Remodelling the interface between a nanobody and a cytoplasmic protein

The target was a cytoplasmic protein, or possibly one domain of it, with this sequence: MQTFLPYADFEKTAKCLDWRRLGNQRVEAMLIIKNLEGERDSWYHHPAVQMWRGYIDALKLYFNVISKEWEHRGFEHNLGYYDVDSEQMEFPPWLGDELFHKSHKSNLLRKDPDFYSQYGWDVPADLDYVWPIEQNR

The starting binder was a nanobody (VHH): EVQLVESGGGLVQPGGSLRLSCTASGMVSNIKSMGWYRQAPGNQRELAATITSGGTTYYADSVKGRFTISRDKNTVYLQMNSLKPEDTAVYYCHLLIKYAPGTLILYWGQGTQVTVSS

The predicted pose of the binder on its target:
């Protein structure tokens, strides 16, 4: 379970993902949102849920941006869209962190090197994932 | 689980000094690095200083020569000298551990305020 973020910019991220990652990210982002909203609790301690705790509106924006790119590519989207409260939007502090984003680029290069090599990312393909967790959040 | 306890922040005049400390406790194993991020109002959180398990240090250019990081077991220290108003920020202790193969967890503390003003 992961929310891929090779870039801090959600639109740039969505536009760079291969079709398999892009399609899957809609479902995974929605599941994380449902967990954060208390509709599911099977992954409460999972780092993918923990890193978005306190930032559910930013994750809803991520879902919407990913889903718009999915439809733009001609795929069917049946999961709907969230209404985002732009007045109260707070972005996670790890968004823009170089170590975090490099680890995501590295993993994407590892998953599909032929596709992701086109972006010229100057990162090794063997970096561990970085999972940012804030204390008492 | 893992807990980070920070101390040492406060209000200080320009040119002054502060010493931050942070202790990691709980299920703390396989530490890769400890250090300090900081976040000024309206800015992104940035890495200020880090020290690896092997003792190698890194400093952001903006603090190099003025800040000194050190570590004793699970406690990391940041000696901050010649403080400037631009050093005003919330300072977050951070801990990077290898949780499992292919997985690093980056923990941040709750932060301690450092204010440098006349």
């Amino acid at each position: 379970m992961q929310t891929f973020l090779p870039y801090a910019d959600f639109e740039k991220t969505a536009k760079c993902l291969d079709w398999r990652r892009l399609g899957n990210q809609r479902v995974e982002a929605m599941l994380i949102i449902k967990n954060l909203e208390g509709e599911r609790d099977s992954w409460y301690h999972h780092p993918a849920v923990q890193m978005w705790r306190g930032y559910i509106d930013a994750l809803k924006l991520y879902f919407n941006v990913i889903s718009k790119e999915w439809e733009h590519r001609g795929f069917e989207h049946n999961l709907g869209y969230y209404d985002v409260d732009s007045e109260q939007m707070e972005f996670p502090p790890w968004l823009g962190d170089e170590l975090f984003h490099k680890s995501h680029k590295s993993n994407l290069l590892r998953k599909d090197p032929d596709f992701y090599s086109q972006y010229g990312w100057d990162v090794p393909a063997d970096l561990d994932y970085v999972w940012p967790i804030e204390q008492n959040r | 689980e893992v807990q980070l306890v920070e101390s040492g922040g406060g209000l200080v005049q320009p040119g002054g000094s502060l010493r931050l400390s942070c202790t990691a406790s709980g299920m703390v194993s396989n530490i890769k690095s400890m250090g300090w991020y900081r976040q000024a109002p309206g800015n992104q959180r940035e890495l200020a200083a880090t020290i690896t398990s092997g003792g190698t240090t890194y400093y952001a250019d903006s603090v190099k020569g003025r800040f000194t990081i050190s570590r004793d077991k699970n406690t990391v220290y940041l000696q901050m000298n010649s403080l400037k108003p631009e050093d005003t920020a919330v300072y977050y202790c951070h801990l990077l551990i290898k949780y499992a193969p292919g997985t690093l967890i980056l923990y941040w503390g709750q932060g301690t305020q450092v204010t440098v003003s006349s």

Residues are numbered sequentially along each chain, not by an antibody numbering scheme. All structures were modelled, and every verdict on binding is a prediction drawn from those models, not a measurement.

In the starting design, the binder's CDR3 lay alongside a target strand running from Y129 to E134. Binder residues G102, L104, L106 and W108 paired with this stretch and the adjoining Q135 through backbone hydrogen bonds, while T103, I105 and Y107 packed against the target's W131 or I133. The binder's K98 and R45 formed salt bridges with the target's D128 and E134, respectively, and its framework residue Y37 hydrogen-bonded to the target's D97. Each step tested a mutation in the working design, the best obtained up to that point.

1. Once L104I was introduced, the nanobody became a much weaker binder in the prediction. The CDR3 leucine had packed against the target's D128 and V130 while its backbone paired with Y129 and W131. With isoleucine, no reliable binding pose emerged. Isoleucine is the same size but branches at the β-carbon, so it may have crowded the paired backbones. Leucine was retained.

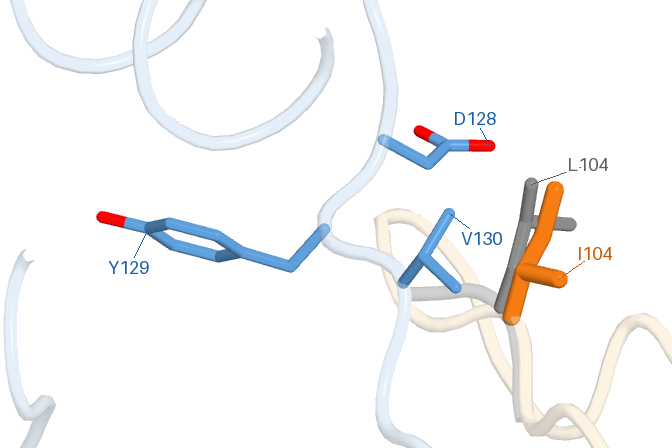
L104I near the target's D128, Y129 and V130, with the old side chain in gray, the new one in orange and target residues in blue. The close-ups each come from a single predicted structure, whose polar contacts are dashed; the text counts only contacts that most of the models share.

2. In silico, L104A raised affinity for the target considerably. Alanine gave up the packing against D128 and V130 but preserved the backbone bonds. The binder's L106 also lost V130, yet its K32 gained a salt bridge with the target's D128, K98 packed against that same aspartate, and Y99 reached the target's P47. A smaller side chain probably let the surrounding residues settle more favorably. L104A entered the working design.

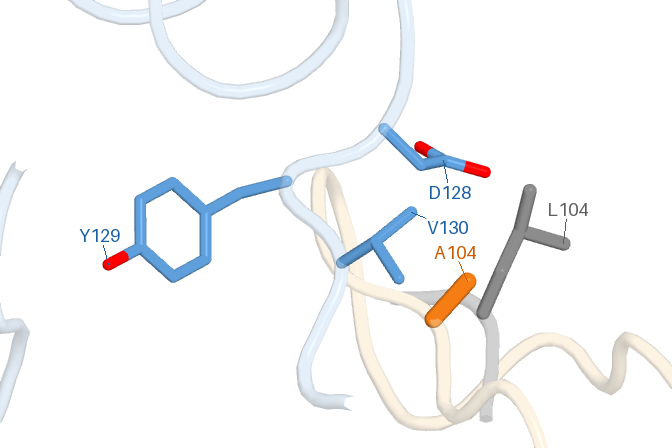
L104A beside the target's D128, Y129 and V130.

3. The H94Y mutant looked like an improvement in predicted binding. Neither histidine nor tyrosine at this position, at the base of CDR3, made a persistent contact with the target. The binder's L106, however, regained the target's V130 and added P132. Tyrosine may have helped indirectly by supporting the loop, although the contacts did not establish how. H94Y was carried forward.

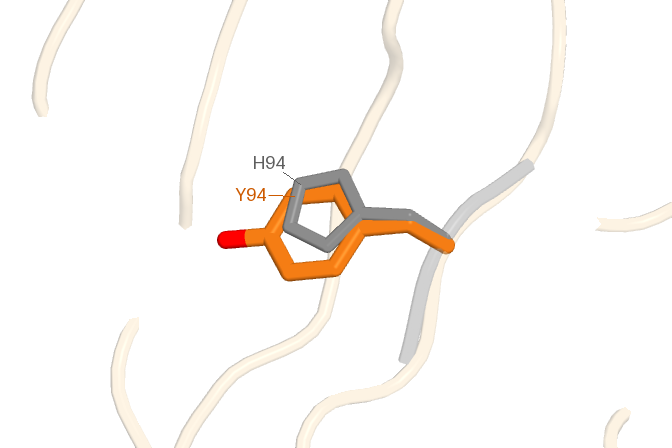
H94Y, with no target residue close enough to be drawn.

4. For the K98L variant, binding was expected to be far weaker than the working design's. The CDR3 lysine had both packed against the target's D128 and formed a salt bridge with it. Leucine cannot complement a carboxylate, and the variant could not be placed on the target with confidence. This suggested that the charge pair helped anchor the loop, and lysine stayed.

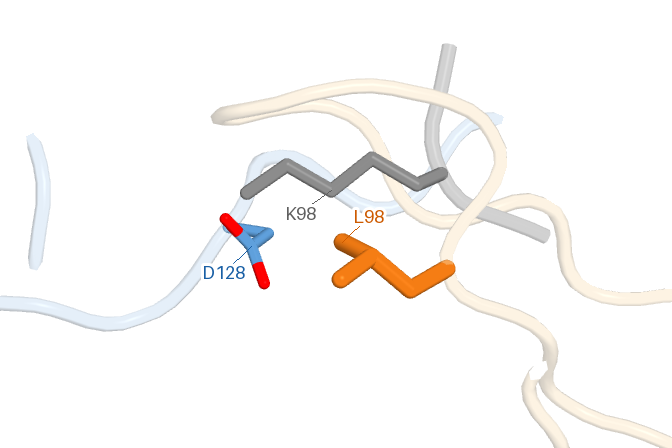
K98L and the target's D128.

5. The L106Q form of the binder was predicted to grip the target much less tightly. Glutamine preserved the backbone bonds to the target's W131 and I133 and the packing on V130, exchanging contact with P132 for a hydrogen bond to D97. Meanwhile, the binder's Y99 and T103 lost the target's W131, and I105 lost P47. The new hydrogen bond apparently did not repay the disturbed packing along CDR3, and the mutation was dropped.

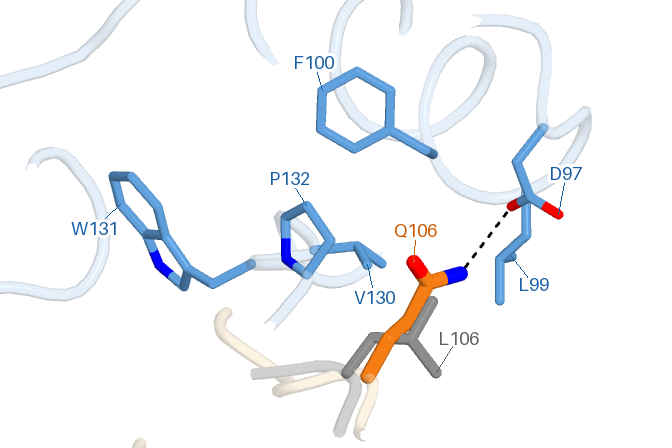
L106Q among the target's D97, L99, F100, V130, W131 and P132.

6. When the binder took on Y99F, the result was a large loss of computed binding. The CDR3 tyrosine had rested against the target's P47 and W131, whereas phenylalanine held no lasting contact. The binder's I105 also lost P47, and L106 lost P132. Only a hydroxyl had been removed, so that group may have helped position the ring, though no hydrogen bond from it to the target was evident. Tyrosine was kept.

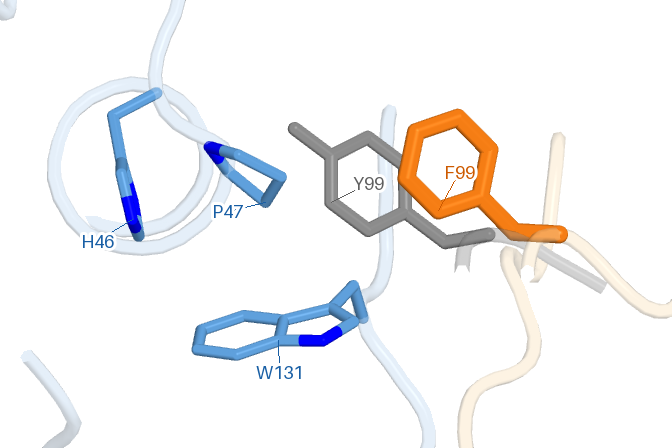
Y99F near the target's H46, P47 and W131.

7. Once T103I was introduced, the nanobody became a far weaker binder in the model. Threonine had packed against the target's W131, but isoleucine only grazed D128, Y129 and W131. The binder's Y99 lost both P47 and W131, and I105 lost P47. The larger, more hydrophobic side chain seemed to unsettle this cluster instead of extending it, and was not adopted.

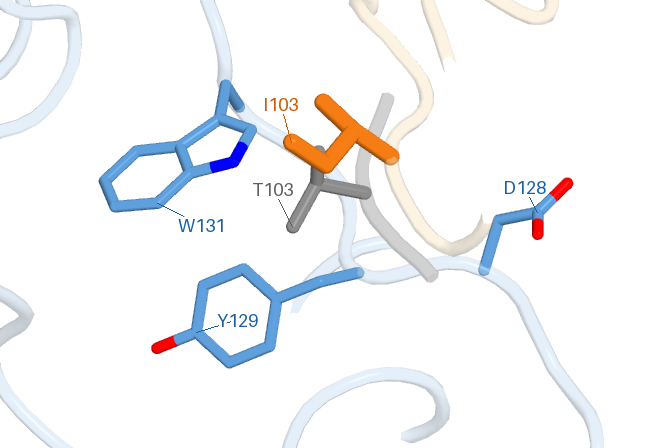
T103I beside the target's D128, Y129 and W131.

8. In silico, L96V lowered affinity sharply. The CDR3 leucine had only brushed the target's V130, and the shorter valine made no steady contact. So small a change at the interface did not explain so large an effect, and leucine may instead have mattered to the shape of the loop. The working design was unchanged.

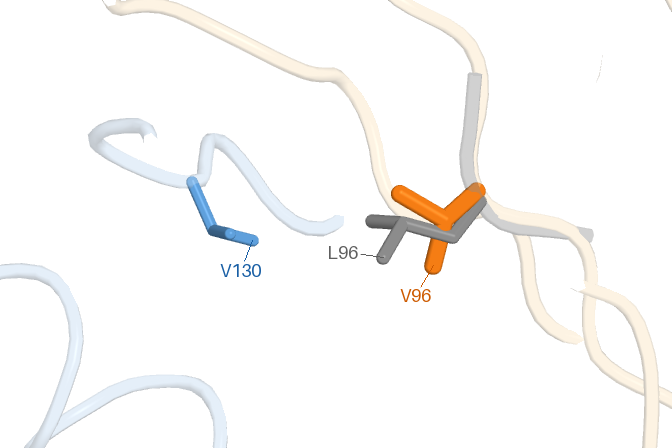
L96V and the target's V130.

9. The G102Y mutant looked like a major setback for predicted binding. Tyrosine kept glycine's backbone bond to the target's Y129, added a backbone-mediated hydrogen bond to D128 and packed against R110. However, the binder's Y99 came away from P47 and W131, and I105 from P47. Glycine can adopt backbone angles that other residues resist, so replacing it may have reshaped the loop at the expense of that packing. Glycine remained.

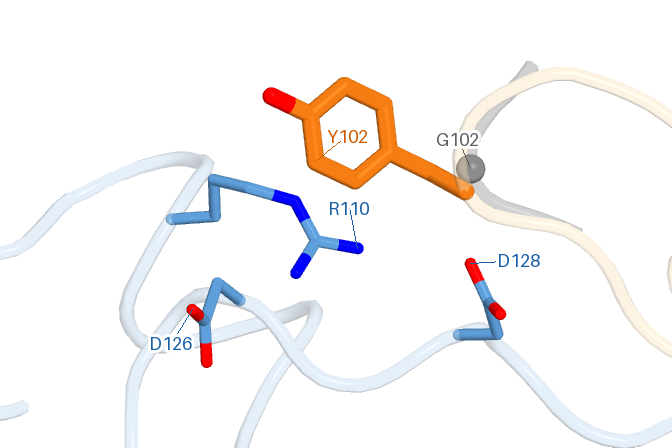
G102Y near the target's R110, D126 and D128.

10. For the L106A variant, binding was expected to be stronger than the working design's. Alanine surrendered leucine's packing on the target's V130 and P132 but retained the backbone bonds to W131 and I133. The binder's W108 shifted its packing from the target's P93 to P132, and the binder's Q110 lost a hydrogen bond to N136. Taken with step 5, this suggested that the backbone did the essential work here and that a long side chain got in the way. L106A joined L104A and H94Y.

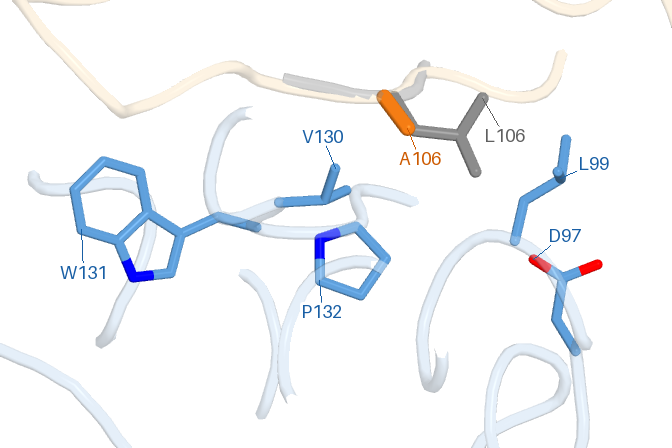
L106A among the target's D97, L99, V130, W131 and P132.

11. The I105Q form was modelled as holding the target far less tightly. The CDR3 isoleucine had packed against the target's P47 and I133, both nonpolar, and glutamine yielded no dependable pose. A flexible, polar amide was probably a poor substitute on this hydrophobic surface, so isoleucine was retained.

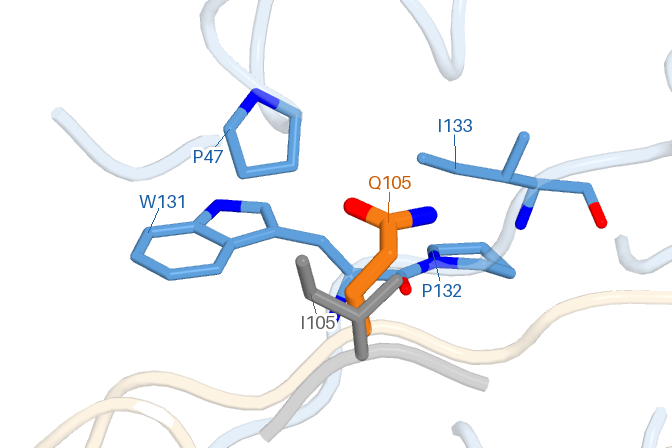
I105Q laid onto the earlier design's pose, near the target's P47, W131, P132 and I133.

12. When the binder took on Y99L, the result was a loss of predicted binding. Leucine still packed on the target's W131 but no longer reached P47. The binder's G102 gained a backbone hydrogen bond to the target's D128, while K98 lost its packing there. Neither leucine nor the phenylalanine of step 6 had reproduced tyrosine's contact with both P47 and W131, suggesting that its full length and shape were needed. Tyrosine again stayed.

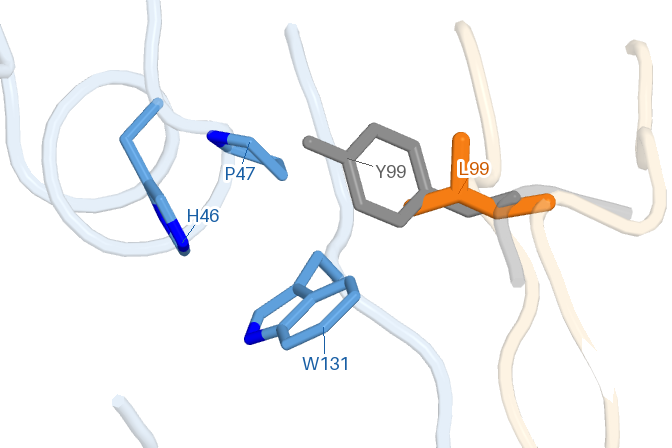
Y99L near the target's H46, P47 and W131.

13. Once A106S was introduced, the nanobody was predicted to bind about as tightly as before. Serine made the same backbone bonds to the target's W131 and I133, and the binder's W108 moved back from P132 to P93. A small polar residue was thus tolerated, implying that size mattered more than polarity at this position. With no clear gain, alanine was kept.

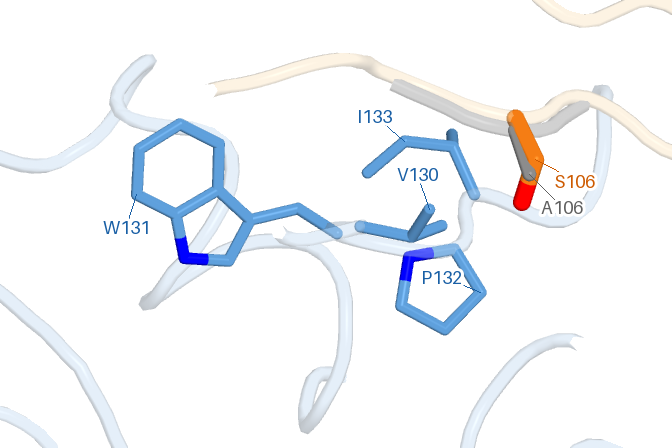
A106S beside the target's V130, W131, P132 and I133.

14. In silico, I105T greatly lowered affinity. Threonine shares isoleucine's β-branch but is shorter and carries a hydroxyl, and, like glutamine, it gave no trustworthy pose. Branching alone therefore seemed insufficient, and the target's P47 and I133 probably called for a substantial nonpolar side chain. The mutation was discarded.

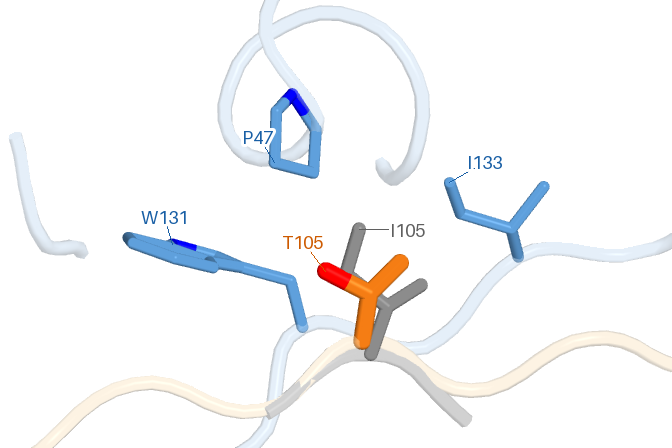
I105T laid onto the earlier design's pose, near the target's P47, W131 and I133.

15. The A104V mutant looked like a long step backward in computed binding. Valine kept the backbone bonds and restored packing on the target's D128 and V130, and the binder's L4 gained contact with Q135. However, the binder's Y37 lost both its hydrogen bond and its packing with the target's D97, and K98 lost its packing on D128. Alanine had now outperformed leucine and valine, and isoleucine had fared worse than leucine, suggesting that bulk here displaced more useful contacts. Alanine remained.

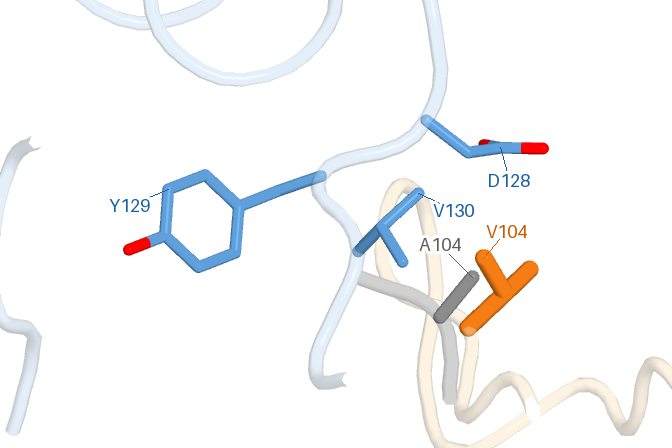
A104V beside the target's D128, Y129 and V130.

The best design overall was H94Y/L104A/L106A, which had a confidently modelled interface and was predicted to bind far better than the starting nanobody. Its sequence was: EVQLVESGGGLVQPGGSLRLSCTASGMVSNIKSMGWYRQAPGNQRELAATITSGGTTYYADSVKGRFTISRDKNTVYLQMNSLKPEDTAVYYCYLLIKYAPGTAIAYWGQGTQVTVSS

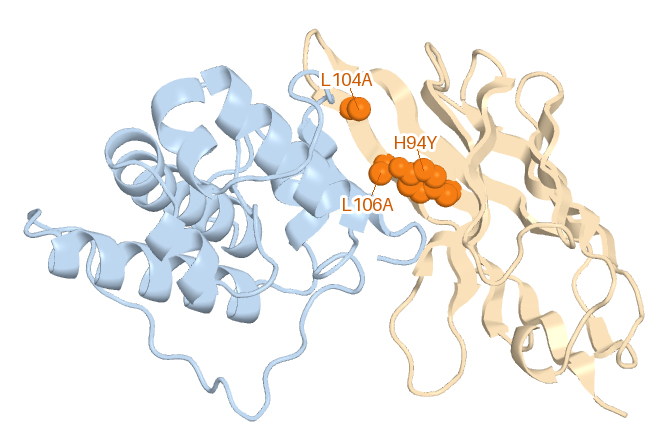
The whole final complex, with the target in pale blue, the binder in pale orange and the side chains that differ from the start as orange spheres.

For this target, the predictions favored a CDR3 that paired with the stretch from Y129 to Q135 through the backbone of binder positions 102, 104, 106 and 108. Within that segment they favored glycine at 102, alanine at 104, and alanine or serine at 106. The important side-chain packing appeared to come from the binder's Y99, T103 and I105, gathered around the target's P47, W131 and I133, with Y107 and W108 continuing along the strand. Lysine was preferred at binder position 98, where it met the target's D128 together with K32, and the framework residues Y37 and R45 held the target's D97 and E134. Tyrosine at binder position 94 and leucine at 96 were also preferred, despite little or no direct contact.

The models disfavored added bulk at binder positions 102 to 104 and at 106, polar replacements for I105, loss of the charge at 98, and smaller substitutes for Y99. New contacts made by a mutated residue were a poor guide to predicted affinity when they came at the cost of those made by the rest of the binder.